Q: The target is a CIDE-N domain-containing protein from Ignelater luminosus: MSLLFKVWNITRQKKVFVVLNSDDQQLYVNLVLKASEKLELDGSTLVLESDGTIIDDDHVLRHLEKETLILLEKDQKWICATSGLNLSTCSTETK

The starting binder is a nanobody, numbered sequentially: EVQLQASGGGLVQPGGSLRLSCAASGIISSHMLMSWYRQAPGKQREVVATILYNGRAFYQDSVEGRFTISRDMAKNTVYLQMNSLKPEDTAVYFCNAYDYLDPSLNYWGQGTQVTVSS

Predicted starting complex, target first:
Amino acid sequence: MSLLFKVWNITRQKKVFVVLNSDDQQLYVNLVLKASEKLELDGSTLVLESDGTIIDDDHVLRHLEKETLILLEKDQKWICATSGLNLSTCSTETK
Amino acid sequence: EVQLQASGGGLVQPGGSLRLSCAASGIISSHMLMSWYRQAPGKQREVVATILYNGRAFYQDSVEGRFTISRDMAKNTVYLQMNSLKPEDTAVYFCNAYDYLDPSLNYWGQGTQVTVSS
């Protein structure tokens, strides 16, 4: 069985699919490496595209096929999607 | 073609340490993951630790903090330092080299037995 993941870069301008074998014991590592190669970046951290939640667990990852993921490089921080010209509507944690 | 030779297994008491070595012959590309797997009696083979070409390492939860994977590029050798060994770590340990861009390039060494028993 195969798993299919949609992975974007931090700006959401480059977008790829990655296929993994569902029996793979190293899903997270393989996803990061394959996505890094396809996106042409040095990937470090996977996060949910929607809210920036960090993903680093194979068991969690198996439940996320329907979600879009972002692959961050070292020292990058998740940014919300820009909604038109009003950046105050970006979803961030309340201070 | 890559050939892998694992060594360093043995019998040790709980709390002891062992260092496994995996010597590679042939070229290990920058796309190859170097990993240690283990297989306990009656269980499936499972990944224990992986080291990337850039030195970043990943560990199974049950060994994190106790095991350290490292590599010596000059000697073309990967090590697994196993500290605070437990009876649950008893298994045959295998070295693996896997190219994540070309899955047909997947090489296994012969296993080395690690036994943790009082």
């Amino acid at each position: 069985m195969s798993l299919l993941f949609k992975v974007w870069n931090i700006t959401r301008q480059k977008k790829v699919f990655v296929v993994l074998n569902s029996d793979d014991q190293q899903l997270y590592v393989n996803l990061v490496l394959k996505a890094s190669e396809k996106l042409e970046l040095d990937g470090s951290t996977l996060v949910l595209e929607s809210d920036g939640t960090i993903i680093d667990d194979d068991h969690v990852l198996r439940h996320l096929e329907k979600e879009t993921l972002i692959l961050l490089e070292k020292d990058q921080k998740w940014i919300c999607a820009t909604s038109g010209l009003n950046l105050s509507t970006c979803s961030t944690e309340t201070k | 073609e890559v050939q892998l030779q694992a060594s360093g297994g043995g019998l040790v008491q709980p709390g002891g340490s062992l260092r496994l070595s995996c010597a590679a012959s042939g070229i290990i590309s920058s796309h190859m993951l170097m990993s240690w797997y283990r297989q306990a009696p009656g269980k499936q083979r499972e990944v224990v630790a992986t080291i990337l070409y850039n030195g970043r390492a990943f560990y199974q939860d049950s060994v994190e903090g106790r095991f350290t994977i490292s590599r010596d590029m000059a000697k073309n050798t990967v090590y697994l330092q196993m500290n605070s060994l437990k009876p649950e770590d008893t298994a045959v340990y295998f070295c693996n080299a896997y190219d994540y861009l070309d899955p047909s390039l997947n090489y296994w060494g012969q296993g080395t037995q690690v036994t943790v028993s009082s």

A: All structures and binding outcomes here are computed, not measured.

Q: Is it harmful or helpful to change the binder's F to E at position 58, Y to I at 98 and L to P at 101?

A: Harmful, the prediction suggests. Position 58 lies in CDR2 and the others in CDR3. Neither this variant nor the start has a reliable pose, so contacts cannot explain the decline.

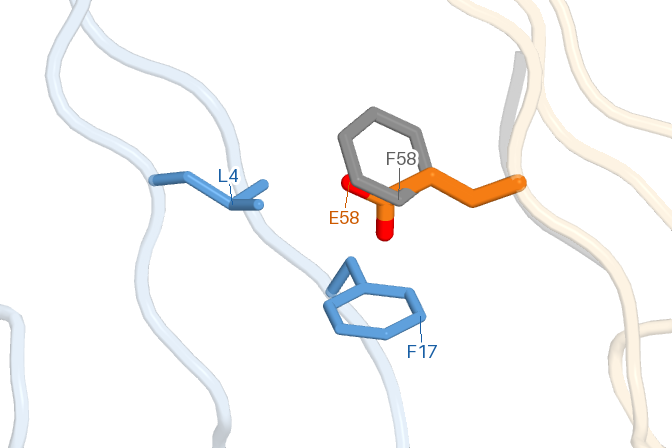
F to E at position 58 near target L4 and F17, with the old binder overlaid on the new pose, the old side chain gray, the new orange and target residues blue. These views use one predicted model apiece and draw its polar contacts as dashes; only those that persist from model to model count as bonds in the text.

Q: Choose one label for F to S at position 58: beneficial, detrimental or neutral.

A: Detrimental, as modelled. An aromatic ring gives way to a small polar group, but the pose stays uncertain, so no particular contact can be blamed.

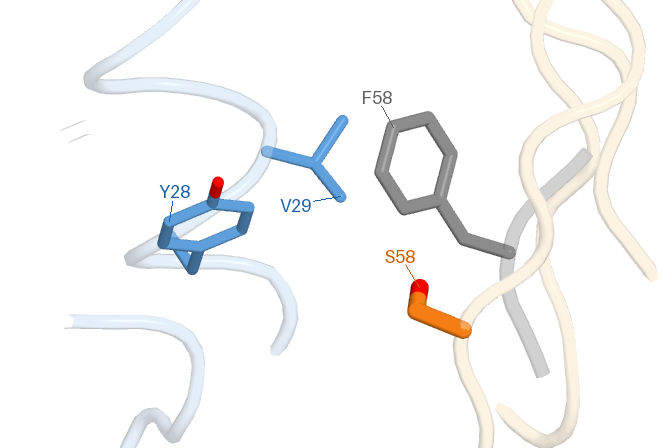
F to S at position 58, with target Y28 and V29.

Q: With T to S at position 50, does the binder hold the target more tightly?

A: Seemingly not; its predicted grip loosens. This CDR2 mutation keeps a hydroxyl and removes a methyl, again without a dependable pose to interpret.

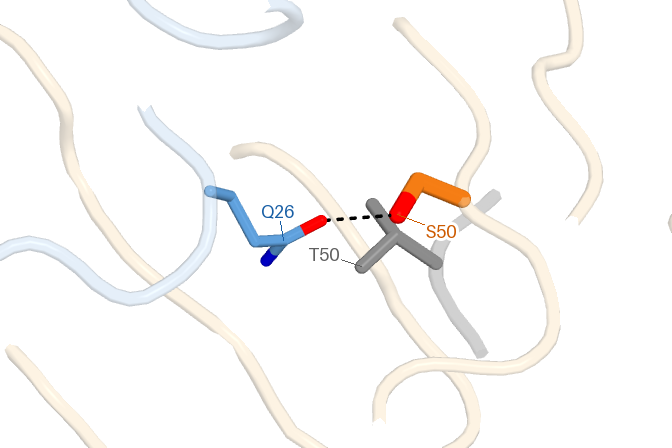
T to S at position 50, with target Q26.

Q: Is Y to N at position 98 harmful or helpful?

A: Very helpful, by prediction, and it becomes the running best. A credible pose appears, although N98 in CDR3 makes no consistent target contact. The effect may be indirect, perhaps through how the loop settles around a small polar residue.

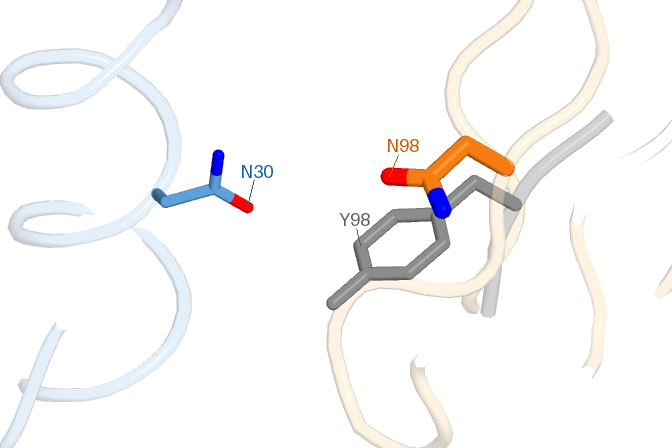
Y to N at position 98, with target N30.

Q: Which label fits F to Y at position 58: beneficial, detrimental or neutral?

A: Detrimental, in the prediction. F58 rests against target Y28 and V29, whereas Y58 keeps only V29. Binder L33 also loses target V29, and binder Y37 loses its hydrogen bond to target Q26. The added hydroxyl may suit this largely nonpolar patch poorly.

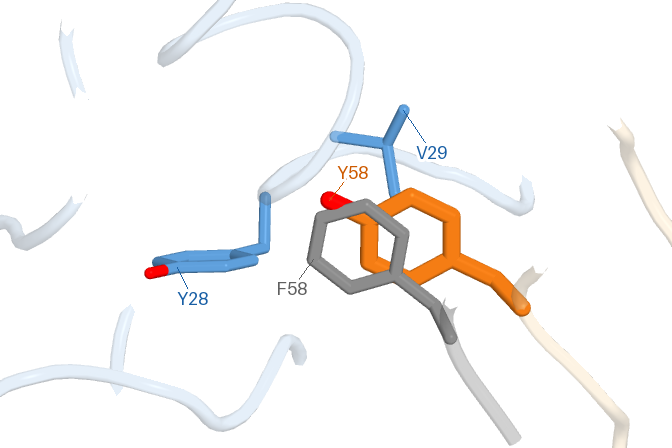
F to Y at position 58, with target Y28 and V29.

Q: Does the binder grip more tightly with L to E at position 33, S to N at 35 and F to D at 58?

A: Seemingly not; its modelled grip loosens greatly. In the running best, CDR1 residues L33 and S35 respectively lean on target V29 and L33 and hydrogen-bond to target Q26. The variant has no reliable pose. Putting acids at 33 and 58, against nonpolar surface, is a plausible cause, though no mutation is isolated.

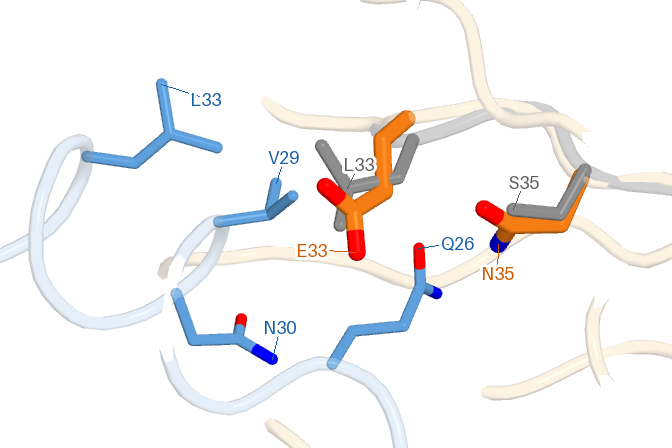
L to E at position 33 and S to N at 35, overlaid on the earlier pose, with target Q26, V29, N30 and L33.

Q: Are R to T at position 56, F to V at 58 and Y to V at 100 harmful or helpful?

A: Very harmful, the prediction indicates. R56 in CDR2 hydrogen-bonds to the backbone of target S44, while Y100 in CDR3 covers target L33 and E37 and hydrogen-bonds to E37. All three replacements are shorter and may not reach their partners, and the pose becomes uncertain.

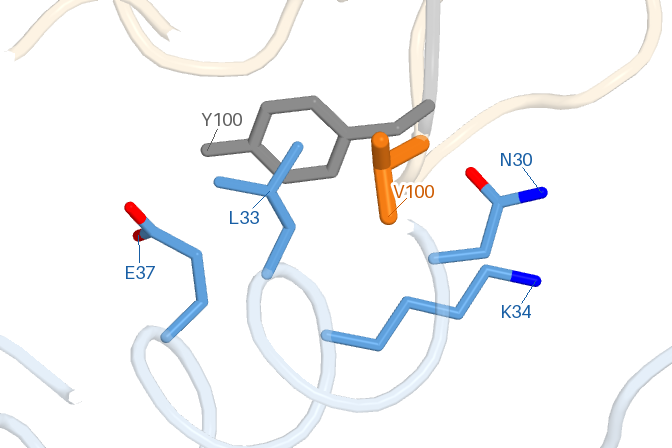
Y to V at position 100, with target N30, L33, K34 and E37.

Q: Choose a label for S to N at position 35, L to F at 52 and F to L at 58.

A: Strongly detrimental, as computed, with no trustworthy pose left. These positions supply a hydrogen bond to target Q26, CDR2 packing against target L33, and the ring on target Y28 and V29. Both 52 and 58 stay hydrophobic, so shape may matter, but N35 could equally be responsible.

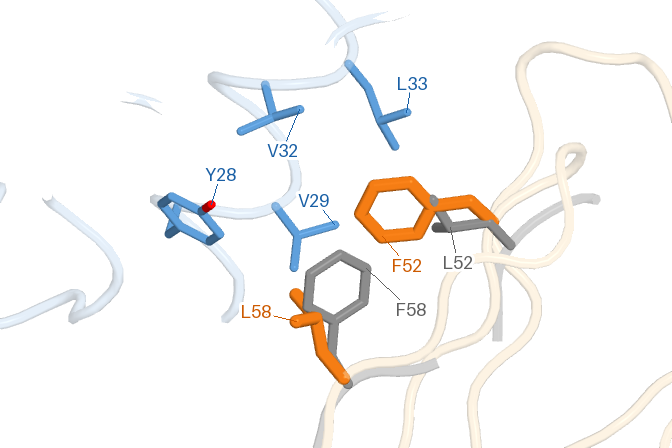
L to F at position 52 and F to L at 58, with target Y28, V29, V32 and L33.

Q: Does L to I at position 33 tighten the hold?

A: Seemingly yes, in the model, and I33 joins N98 in the running best. The leucine sits against target V29 and L33, while isoleucine only grazes those two and Q26. Lighter contact does not explain the gain; branching nearer the backbone might steady the binder's local structure.

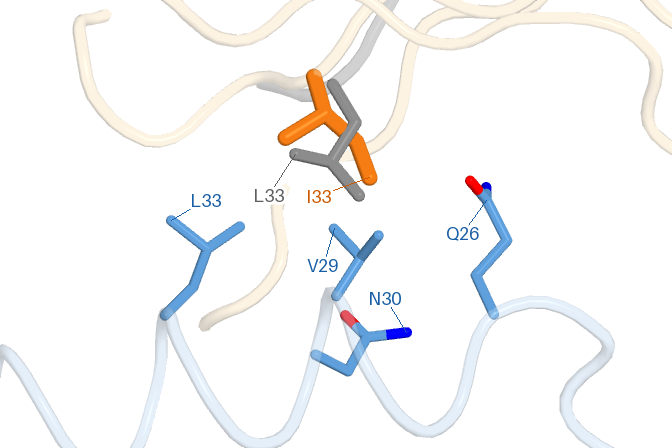
L to I at position 33, with target Q26, V29, N30 and L33.

Q: Is F to N at position 58 harmful or helpful?

A: Predicted to be very harmful. With the ring gone from target Y28 and V29, the pose is no longer dependable. A small polar amide probably cannot replace that broad hydrophobic contact.

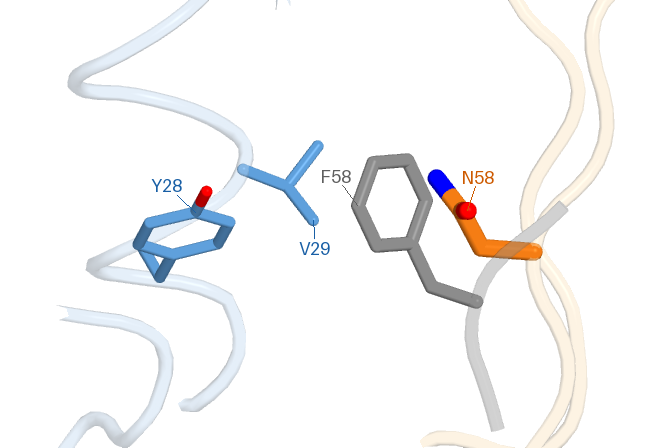
F to N at position 58, with target Y28 and V29.

Q: Is R to Y at position 56 beneficial, detrimental or neutral?

A: Strongly detrimental, as modelled. R56 lies against target S44 and hydrogen-bonds to its backbone, while the variant finds no clear pose. Tyrosine presumably lacks the flexible reach and charged donor group that suit this spot.

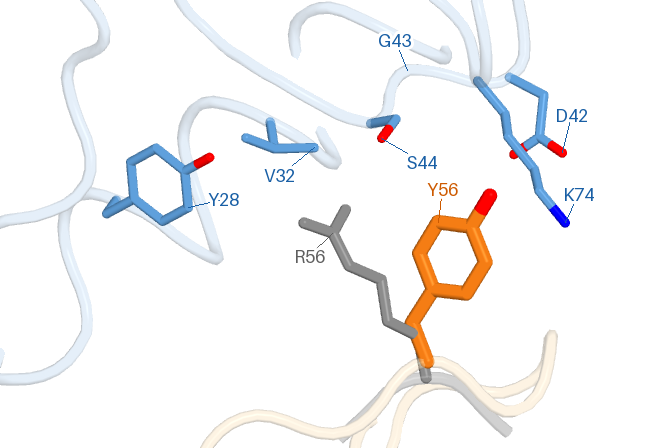
R to Y at position 56, with target Y28, V32, D42, G43, S44 and K74.

Q: Is the hold tighter with S to R at position 30, Y to H at 53 and Y to F at 100?

A: Seemingly yes, by prediction, and all three enter the running best. In CDR1, S30 has no lasting contact, but R30 forms a salt bridge with target E37. F100 gives up tyrosine's hydrogen bond to E37 and lies across target L33, K34 and E37. Position 53 in CDR2 has no regular contact either way. Arginine may be the better partner for the acid, though the credit cannot be divided.

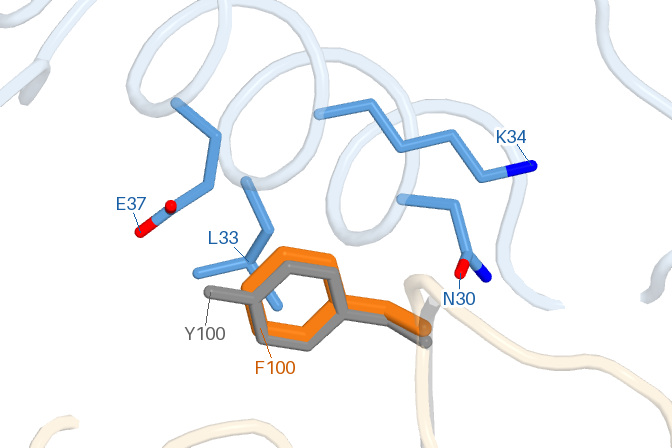
Y to F at position 100, with target N30, L33, K34 and E37.

Q: Are T to G at position 50, R to Y at 56 and L to D at 101 harmful or helpful?

A: Very harmful, in the prediction, and the pose turns uncertain. Glycine removes the side chain with which T50 touches and hydrogen-bonds to target Q26. L101 rests on target E37, which could repel an aspartate. Y56 already fares badly alone, so the cost of the other two is unclear.

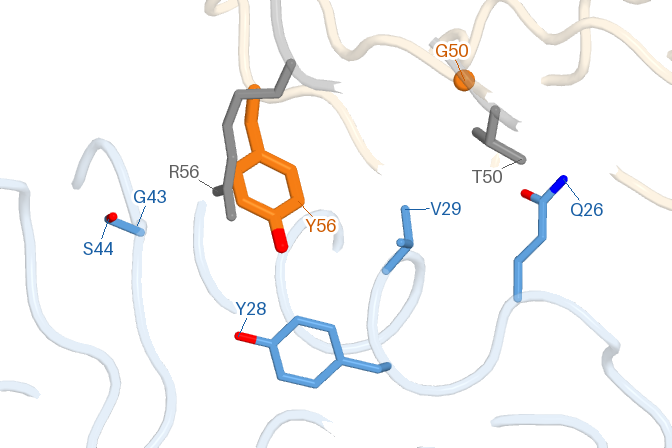
R to Y at position 56 and T to G at 50, with target Q26, Y28, V29, G43 and S44.

Q: On this running best, which label fits F to Y at position 58?

A: Detrimental, as computed. This time tyrosine keeps both target Y28 and V29, and binder R56 gains a hydrogen bond to target S44. The contacts do not explain the decline, but phenylalanine is preferred in both backgrounds.

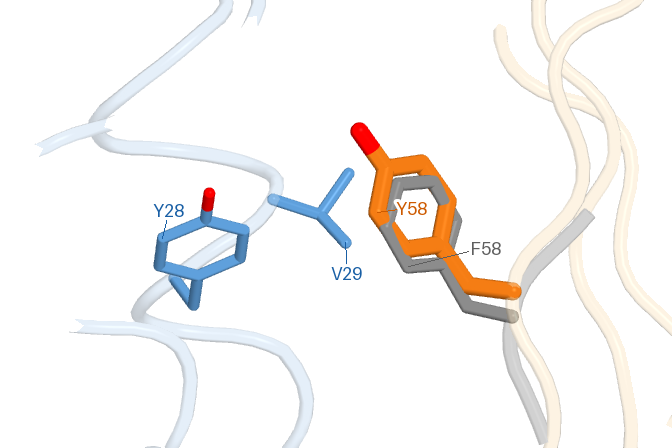
F to Y at position 58, with target Y28 and V29.

Q: Does the binder hold more tightly with R to K at position 30, S to F at 35 and R to E at 56?

A: Seemingly not; its predicted grip is much looser, with no reliable pose. The original residues link to target E37, Q26 and the S44 backbone. Lysine keeps the charge, but F35 is bulky and lacks a hydroxyl, and E56 cannot ordinarily donate a hydrogen bond. Any of the three could contribute.

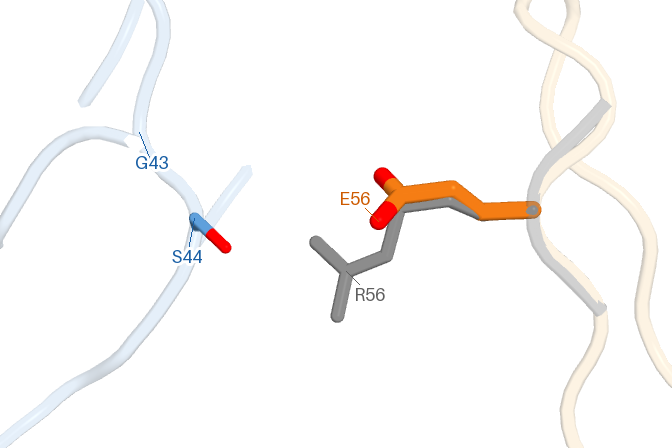
R to E at position 56, overlaid on the earlier pose, with target G43 and S44.

Q: Are R to K at position 30, I to Q at 33 and F to Y at 100 harmful or helpful?

A: Very harmful, the model suggests. K30 does not maintain the salt bridge, and Y100 keeps target L33 and K34 but loses E37. Q33 trades packing on target L33 for a hydrogen bond to target N30. That new bond apparently cannot offset the combined losses.

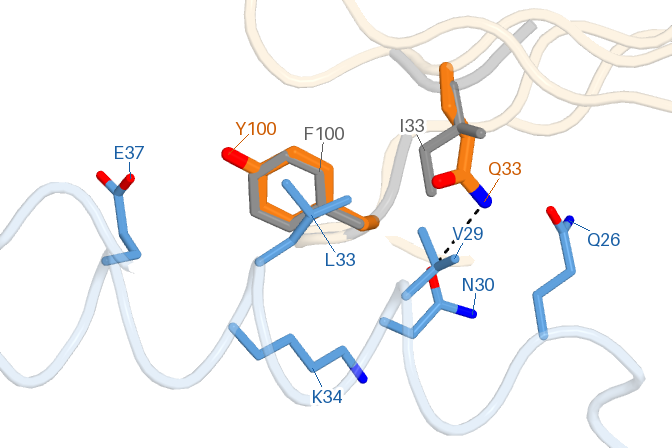
F to Y at position 100 and I to Q at 33, with target Q26, V29, N30, L33, K34 and E37.

Q: Choose a label for F to W at position 100.

A: Strongly detrimental, as predicted. Tryptophan touches the same target L33, K34 and E37, yet binder R30 loses its salt bridge and binder T50 its packing on target Q26. The larger ring may shift the binder enough to disturb these other contacts.

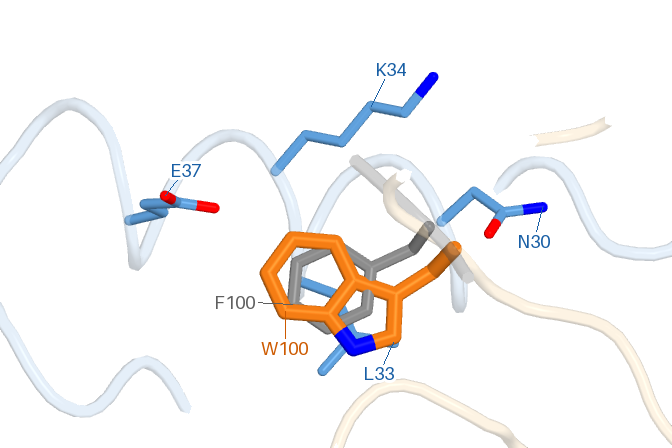
F to W at position 100, with target N30, L33, K34 and E37.

Q: Is the grip tighter with R to L at position 30, H to R at 31 and S to V at 35?

A: Seemingly not; the modelled grip weakens greatly. L30 cannot form the salt bridge, and R31 does not take it over, losing even H31's faint contact with target E37. V35 touches target Q26 without serine's hydrogen bond. Binder I33, T50 and F100 also lose packing on target L33, Q26 and E37 respectively, suggesting a wider disturbance.

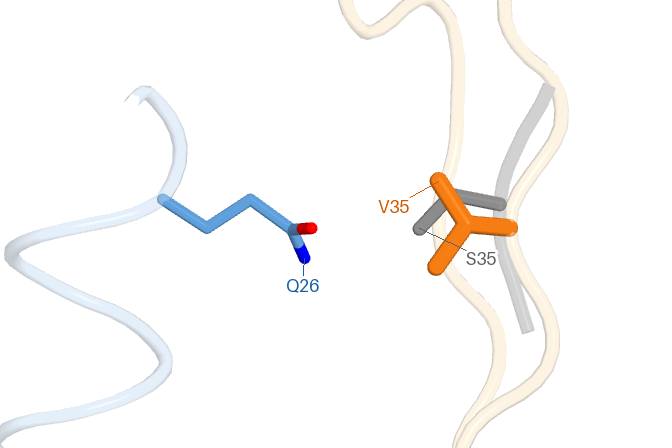
S to V at position 35, with target Q26.

Q: Which design is best overall?

A: The one carrying R30, I33, H53, N98 and F100. It is predicted to bind far better than the start, with moderate confidence in its interface.

Its sequence is: EVQLQASGGGLVQPGGSLRLSCAASGIISRHMIMSWYRQAPGKQREVVATILHNGRAFYQDSVEGRFTISRDMAKNTVYLQMNSLKPEDTAVYFCNANDFLDPSLNYWGQGTQVTVSS

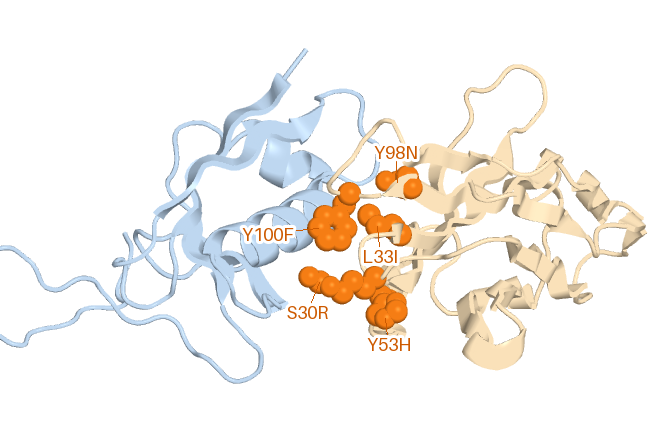
The whole final complex, with the target pale blue, the binder pale orange and side chains that differ from the start as orange spheres.

Q: What does this target want from a binder?

A: The predictions favor nonpolar cover for its helical face: binder F58 on target Y28 and V29, binder I33 and L52 on target L33, and binder F100 across target L33, K34 and E37, with binder L101 also against E37.

Polar links surround that core. Binder S35 and T50 offer small hydroxyl side chains to target Q26, and framework R45 and V47 bond through their backbones to target Q25. Binder arginines at 30 and 56 reach target E37 and the S44 backbone. Asparagine is strongly favored over tyrosine at binder position 98, despite making no steady contact.

The predictions argue most directly against polar replacements for F58, even tyrosine, and against tyrosine at 56 or tryptophan at 100. Replacing S35 or R30, or putting acids at the interface, also looks unfavorable, though that evidence comes only from combined mutations.